Interviewer: How does a binder grip a surface that mixes aromatic rings and exposed backbone with charges of both signs? That is the problem at this site on an FG-GAP repeat domain-containing protein from Nonomuraea.

The target sequence is: MTASATPDFNADGIGDIFSAATGTLTVWHGEGGNTFGPATAIGPGWTAFSRPIAGDFNGDGISDLLAVQKDTSTLYVWNGRGADNFTTATELGPGWEPYAGTLMSLGDVNNDGHTDIAATRDGTLYIWNGKGANKFSSAIPIGTGWTPHF

The starting minibinder, of 71 residues, is: QNIYEFAEERLNAFKKEQGISSKIPFELIDIAEFPLKSGKALIEFKFRNLKTGKYYNLPVLIPLKKYDALQ

Computed backbone of the complex, before any changes:
């Protein structure tokens, strides 16, 4: 299980639902009033990645996606541009396999104006503070005892 | 086969999957290439359907030897 910030991929101010569980990244656009539009496929190939999480990671106010490439444990970002338009992937770095199953988007939890992310590893919750521009701090351990909750 | 021919092959497979006519024109917007330590390469093609204006991102893993042959 992971928690994610509410994404908005078409930049209409209404939260969207997304999933890559089928191997195809798919979006359902919120229409207000708890209704959603039809499935909109973004593209196939997502079996190669962990479940994506969403947030504004480059600081432009538009929802982006993060996911871990399974073969190399490398974190990648796809920056949203509105209208379901994403950049191609940008490589952020290796070492993410232990975190991929619990990775979550937190919004801004250290009040610095940037979206943060978290994950657990061996029962310890870690936070990486966003710095904008697709940059993150080193892992910050928060505490133990988190395994039952993830 | 070069990388642009491979991109077209991937696009055509996606069009079939989505029920999009092969005659609808798409534009290749970008290619991102990541040779990997695992002996594979990750390639991502970005396309735009010129009739609808929609964008699509098509990542794919292939053997590194195949990737090298596309160069």
């Amino acid at each position: 299980m992971t928690a994610s910030a509410t994404p908005d991929f078409n930049a209409d101010g209404i939260g969207d639902i997304f999933s890559a569980a089928t191997g195809t990244l798919t979006v359902w656009h919120g229409e207000g009033g708890n209704t959603f539009g039809p499935a909109t496929a973004i593209g196939p190939g997502w079996t190669a990645f962990s479940r994506p999480i969403a947030g504004d990671f480059n600081g432009d106010g538009i929802s982006d996606l993060l996911a871990v490439q399974k073969d190399t444990s490398t974190l990648y970002v796809w920056n949203g541009r509105g209208a379901d338009n994403f950049t191609t992937a940008t490589e952020l770095g290796p070492g993410w396999e232990p975190y991929a199953g619990t990775l979550m988007s937190l919004g801004d939890v250290n009040n610095d104006g940037h979206t943060d992310i978290a994950a657990t590893r061996d029962g310890t919750l870690y936070i990486w503070n966003g710095k904008g521009a697709n940059k993150f701090s080193s892992a910050i351990p928060i505490g133990t005892g988190w395994t039952p909750h993830f | 086969q070069n990388i642009y021919e491979f991109a077209e092959e991937r696009l055509n497979a996606f069009k079939k999957e989505q029920g999009i006519s092969s005659k609808i024109p798409f534009e290749l917007i970008d290619i991102a290439e990541f040779p990997l330590k695992s002996g594979k390469a990750l390639i991502e093609f970005k396309f735009r359907n010129l009739k609808t204006g929609k964008y699509y991102n098509l990542p794919v893993l292939i053997p590194l030897k195949k990737y090298d042959a596309l160069q």

Designer: The binder meets it with three strands and a helix. All structures here are predicted, and each verdict on binding is computed from the modelled interface, not measured. Each design edits the best one so far, the incumbent, and is compared with it.

Interviewer: What happens with arginine in place of Lys54, on the binder's third strand?

Designer: Computed binding is about level. Either positive side chain only grazes the target's Thr40. A few contacts appear elsewhere, but the starting design remains the incumbent.

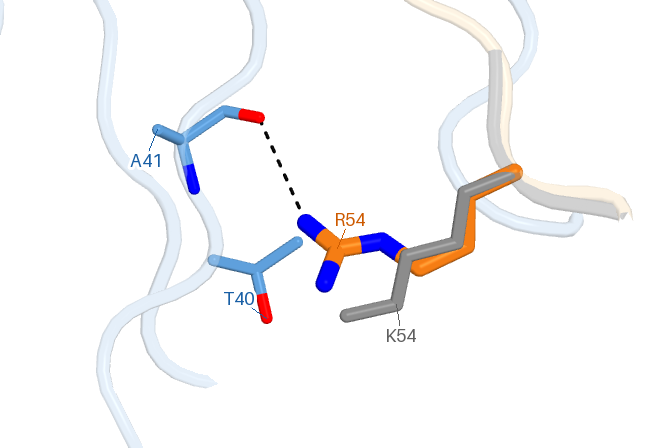
Arginine (orange) in place of Lys54 (gray), with target residues Thr40 and Ala41 in blue. These views use one predicted model apiece and draw its polar contacts as dashes; only those that persist from model to model count as bonds in the text.

Interviewer: And methionine in place of Asn57, on the same strand?

Designer: It is predicted to bind far worse. Asn57 pairs its backbone with the target's Ile42 and hydrogen-bonds to the target backbone at Phe86 and Thr87. Methionine has no side-chain amide for such bonds, which may be why the variant has no reliable placement.

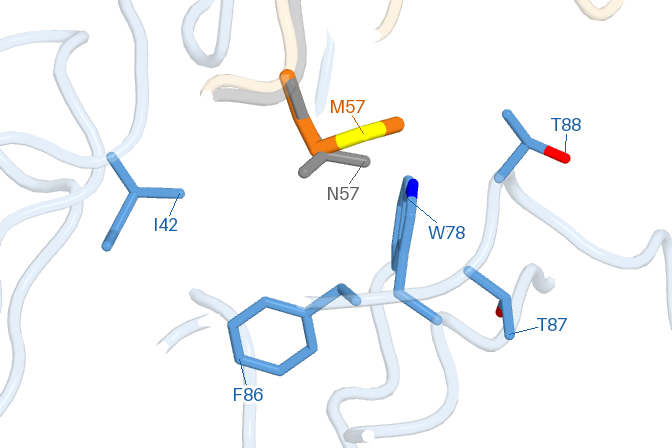
Methionine in place of Asn57, with target Ile42, Phe86 and Thr87.

Interviewer: What about serine in place of Glu17, in the first helix?

Designer: That scores about the same. Glutamate merely brushes the target's Thr24 and Pro44, and serine makes no consistent contact, so there seems little to lose.

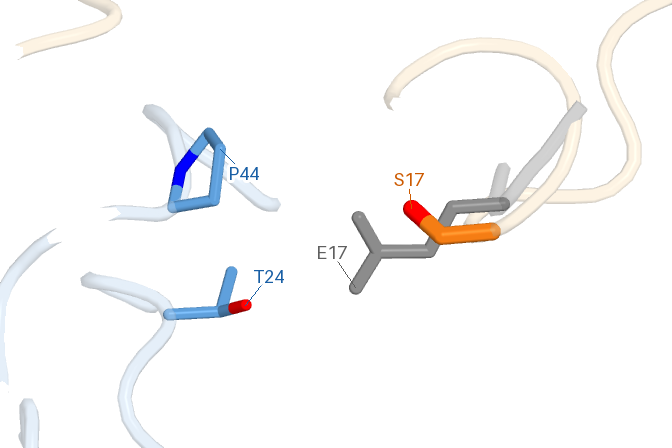
Serine in place of Glu17, with target Thr24 and Pro44.

Interviewer: On the second strand, arginine in place of Glu44?

Designer: Computed binding goes down sharply. Glu44 hydrogen-bonds to the target's Trp78 and the backbone of Ala89 while resting against Thr88. Arginine is longer and donates hydrogen bonds where glutamate accepts them, a likely mismatch. No dependable pose emerges.

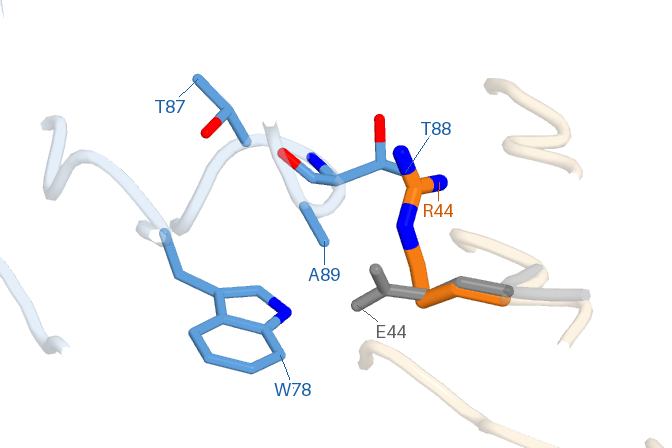
Arginine in place of Glu44, overlaid on the earlier pose, with target Trp78, Thr88 and Ala89.

Interviewer: How about histidine in place of Ala32, on the first strand?

Designer: It is a much poorer predicted binder. Alanine's methyl sits against the target's Thr88, plausibly leaving no room for a ring, though the variant's position is too uncertain to confirm a clash.

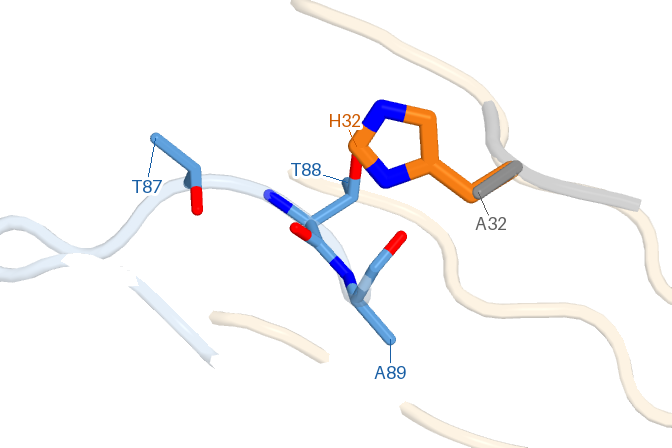
Histidine in place of Ala32, overlaid on the earlier pose, with target Thr87, Thr88 and Ala89.

Interviewer: And tyrosine in place of Phe14, in the first helix?

Designer: That is predicted to destabilize the complex greatly. Phe14 lies against the target's Gly43 and Pro44, whereas the variant has no trustworthy pose. The added hydroxyl may be crowded, or buried without a partner.

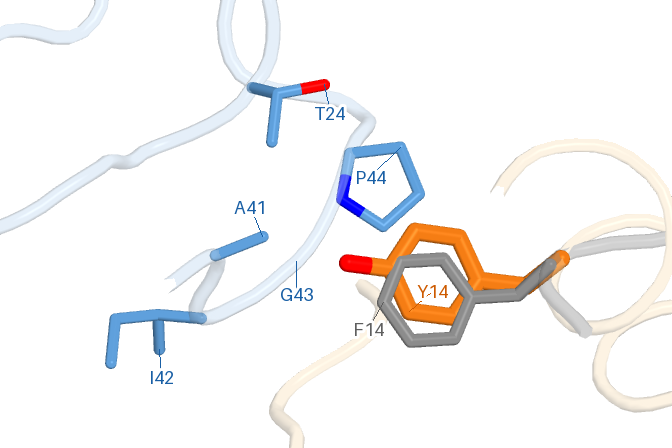
Tyrosine in place of Phe14, with target Gly43 and Pro44.

Interviewer: What does histidine in place of Tyr55 do on the third strand?

Designer: Computed binding hardly moves. Both rings lean on the target's Asn85, suggesting that tyrosine's hydroxyl is dispensable.

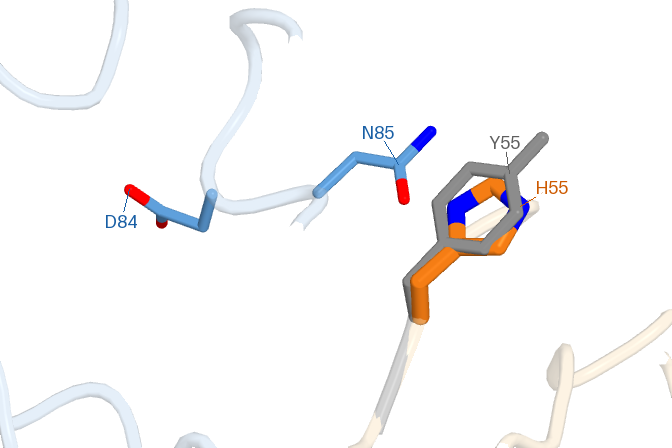
Histidine in place of Tyr55, with target Asp84 and Asn85.

Interviewer: And glycine in place of Tyr55?

Designer: It scores below the incumbent. Packing against the target's Asn85 gives way to a backbone hydrogen bond, and although the helix gains contacts, the binder's Asn57 loses its bond to target Phe86. The missing ring may matter, as may glycine's tendency to loosen a strand.

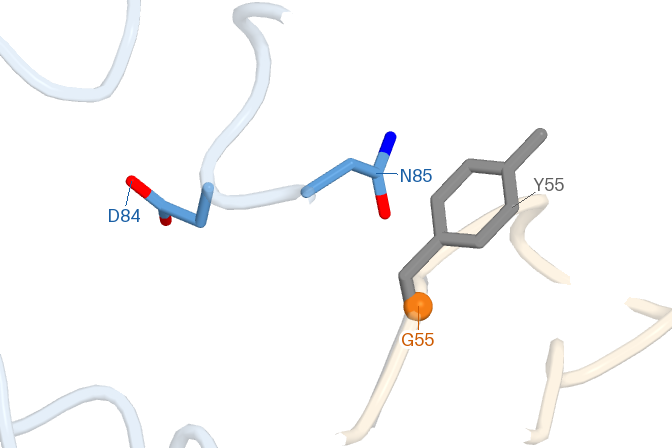
Glycine in place of Tyr55, with target Asp84 and Asn85.

Interviewer: What about tryptophan in place of Asn57?

Designer: Computed binding goes far down, and the binder cannot be placed with confidence. Like methionine, tryptophan removes the amide that reaches the target backbone at Phe86 and Thr87. Both results suggest a need for a small, polar side chain.

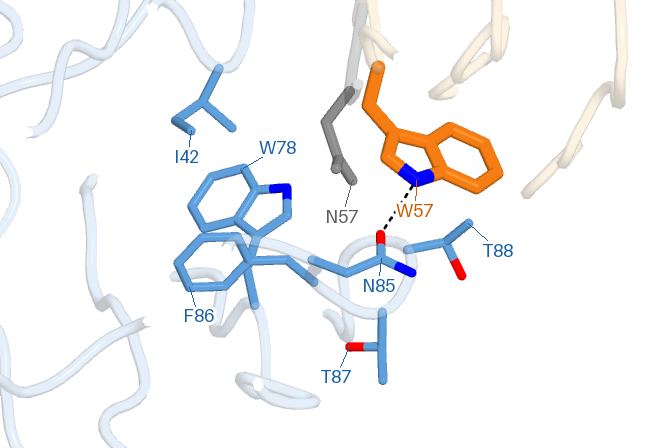
Tryptophan in place of Asn57, with target Ile42, Trp78, Phe86 and Thr87.

Interviewer: Alanine in place of Glu17?

Designer: It is predicted to bind about as well. The faint contact with target Thr24 and Pro44 disappears, as with serine, so this side chain apparently contributes little.

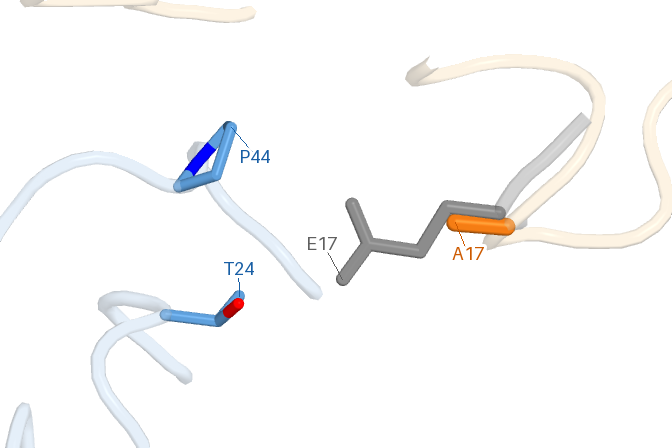
Alanine in place of Glu17, with target Thr24 and Pro44.

Interviewer: How does glutamate in place of Lys40 fare, on the second strand?

Designer: It scores far below the incumbent. Lys40 lies against the target's Asp71 and forms a salt bridge with it. Reversing the charge probably turns attraction into repulsion, and no convincing pose remains.

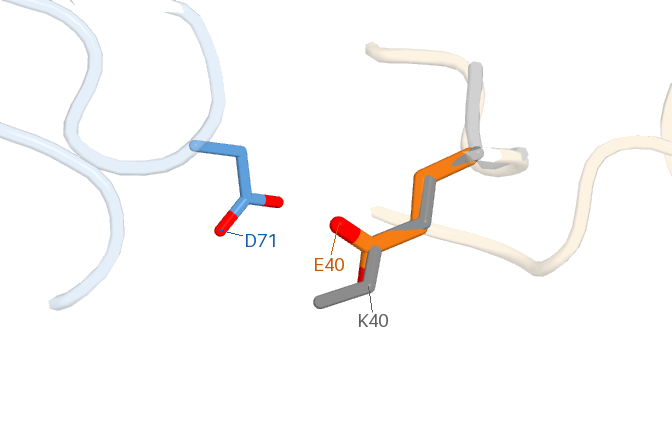
Glutamate in place of Lys40, overlaid on the earlier pose, with target Asp71.

Interviewer: And valine in place of Ala32?

Designer: It is predicted to bind much worse, with no settled placement. Since both valine and histidine do badly, I infer that the fit against the target's Thr88 allows little more than a methyl.

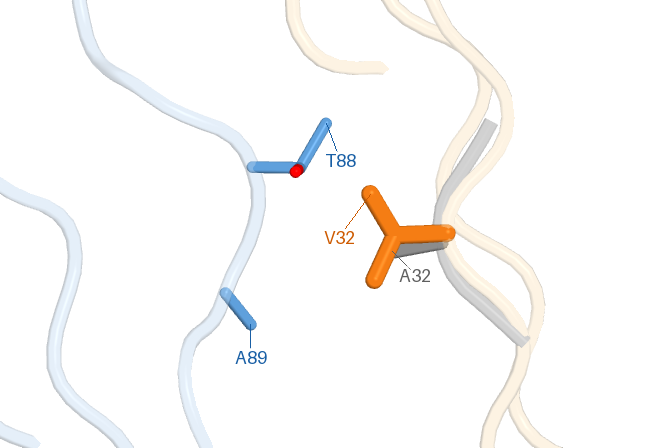
Valine in place of Ala32, overlaid on the earlier pose, with target Thr88 and Ala89.

Interviewer: What about methionine in place of Leu58, on the third strand?

Designer: Computed binding goes up, and this becomes the incumbent. Both side chains rest on the target's Pro44, but now the binder's Tyr56 meets target Ile42, and its Pro59 meets target Trp46. Flexible methionine may let the strand settle closer. The Tyr56 contact also appears in designs with unchanged outcomes, so it is not a sufficient explanation.

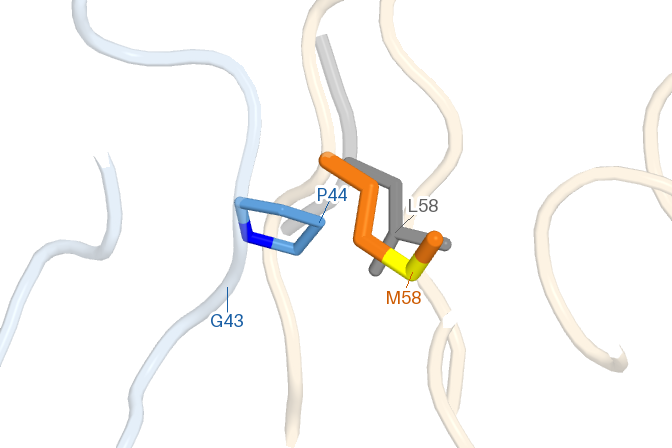
Methionine in place of Leu58, with target Gly43 and Pro44.

Interviewer: With Met58 carried forward, what does tryptophan in place of Tyr55 do?

Designer: It scores about level, so tyrosine stays. Tryptophan covers the target's Asn85 as tyrosine and histidine do, suggesting that various rings serve here.

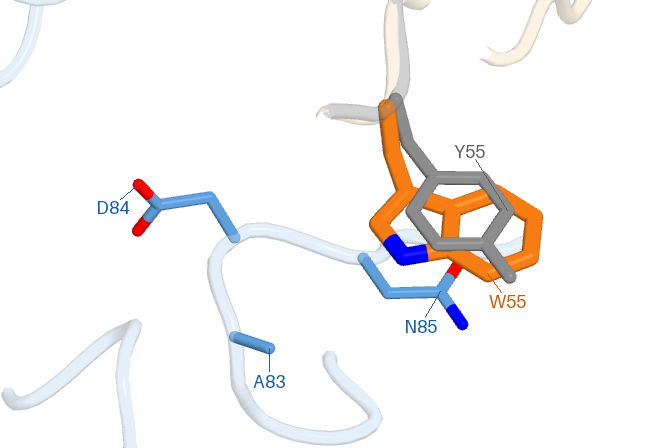
Tryptophan in place of Tyr55, with target Ala83, Asp84 and Asn85.

Interviewer: Next door, glutamate in place of Tyr56?

Designer: That is a poorer predicted binder. Tyrosine presses against the target's Ile42, whereas glutamate only skims Ala41, Ile42 and Gly43. The binder's Phe14 also loses contact with target Gly43. A carboxylate probably suits this nonpolar patch less than a ring does.

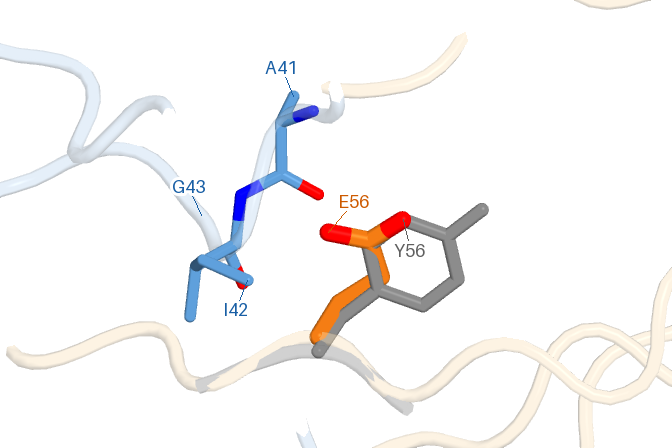
Glutamate in place of Tyr56, with target Ala41, Ile42 and Gly43.

Interviewer: And arginine in place of Glu44, now alongside Met58?

Designer: Again it is predicted to destabilize the complex severely, leaving no reliable pose. Met58 apparently cannot make up for losing glutamate's hydrogen bonds to target Trp78 and Ala89.

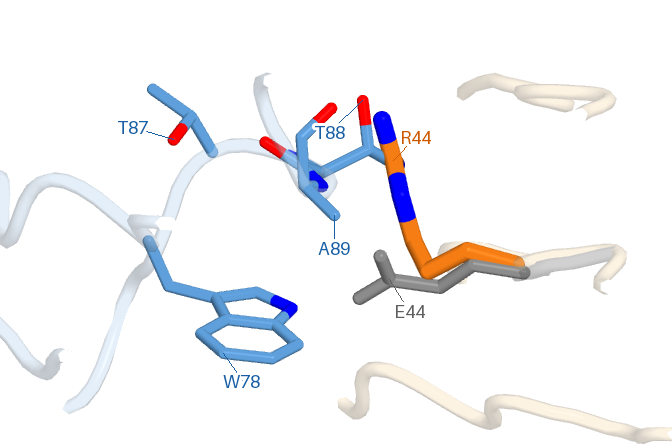
Arginine in place of Glu44, overlaid on the earlier pose, with target Trp78, Thr88 and Ala89.

Interviewer: What about lysine in place of Ser38, in a binder loop?

Designer: Computed binding is essentially unchanged, and serine stays. It just brushes the target's Asp71 and Thr72, while lysine hydrogen-bonds to the Asp71 backbone. The binder's Phe34 and Leu61 gain contacts, but its Lys40 stops packing against Asp71, so the changes may cancel.

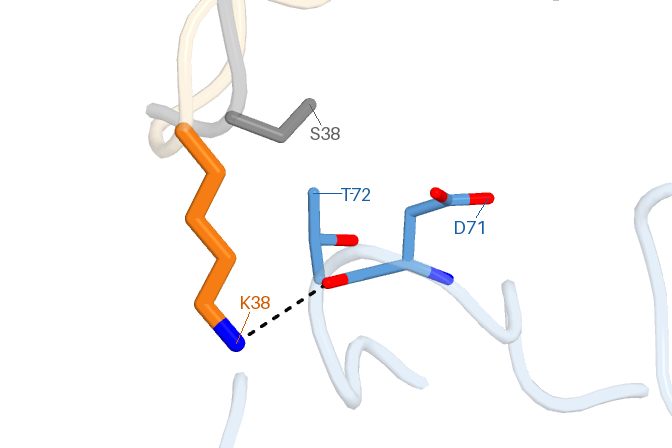
Lysine in place of Ser38, with target Asp71 and Thr72.

Interviewer: And leucine in place of Pro59, on the third strand?

Designer: It is predicted to bind far better and becomes the incumbent. Leucine keeps proline's contacts with the target's Gly45, Trp46 and Phe49, reaches Trp78, and adds a backbone-to-backbone hydrogen bond with Pro44. Proline lacks the backbone NH to donate such a bond. Both the bond and the fuller packing probably help, though this edit cannot separate them.

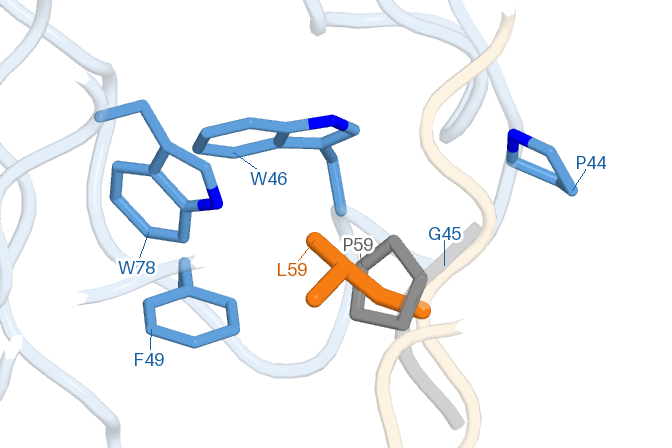
Leucine in place of Pro59, with target Pro44, Gly45, Trp46, Phe49 and Trp78.

Interviewer: Keeping Met58 and Leu59, what about leucine in place of Lys46, on the second strand?

Designer: Computed binding goes down, so lysine stays. Although Lys46 sits near the target's like-charged Arg81, it hydrogen-bonds to target Asn85 and the Phe86 backbone. Leucine makes only glancing contact with Phe86 and Thr88. The lost bonds seem to outweigh any relief from repulsion.

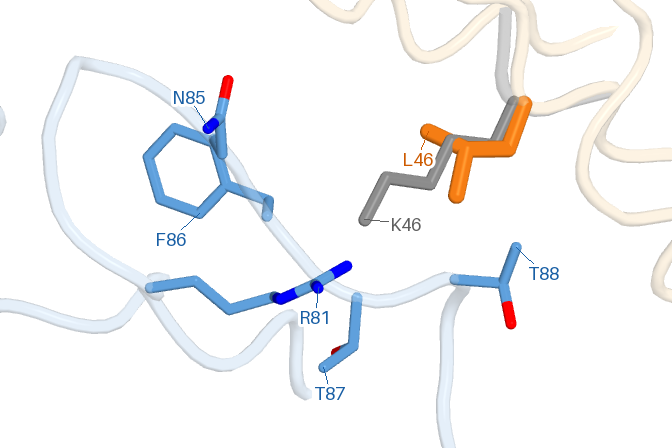
Leucine in place of Lys46, with target Arg81, Asn85, Phe86 and Thr88.

Interviewer: Which design comes out best overall?

Designer: The one with methionine in place of Leu58 and leucine in place of Pro59. It is predicted to bind far better than the start, with a confidently modelled interface.

Its sequence is: QNIYEFAEERLNAFKKEQGISSKIPFELIDIAEFPLKSGKALIEFKFRNLKTGKYYNMLVLIPLKKYDALQ

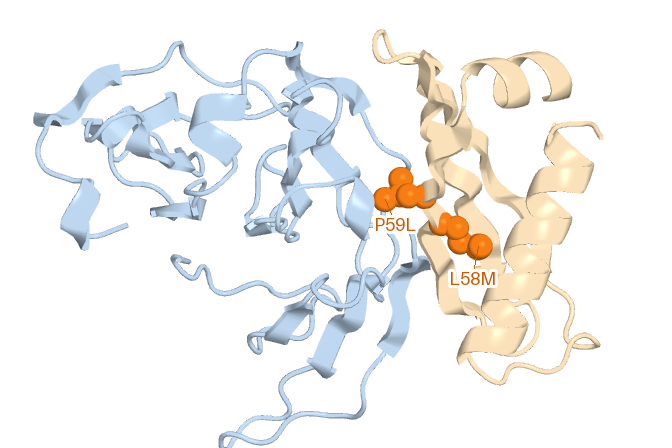
The final complex, with the target pale blue, the binder pale orange, and the changed side chains, Met58 and Leu59, as orange spheres.

Interviewer: So what does this target want from a binder?

Designer: The predictions favor a third strand that pairs with the target's backbone and covers its nonpolar surface. The binder's Asn57 and Leu59 pair with target Ile42 and Pro44, and the leucine reaches the target's aromatic cluster. Around them, the favored binder residues are methionine at 58, rings at 55 and 56, and phenylalanine at 14.

They also favor matched polar groups on the binder: Lys40 for target Asp71, Glu44 for Trp78 and Ala89, and Lys46 and Asn57 for the loop around Phe86. The binder's Asp30, Phe34, Leu36 and Leu42 make contact too, but no edit tests them, while positions 17, 38 and 54 tolerate the edits tried.

The predictions argue against added bulk at binder position 32, a hydroxyl on the ring at 14, reversed charges at 40 or 44, hydrophobic replacements at 46 or 57, glycine at 55, glutamate at 56, and proline at 59, where the target's backbone offers a hydrogen bond.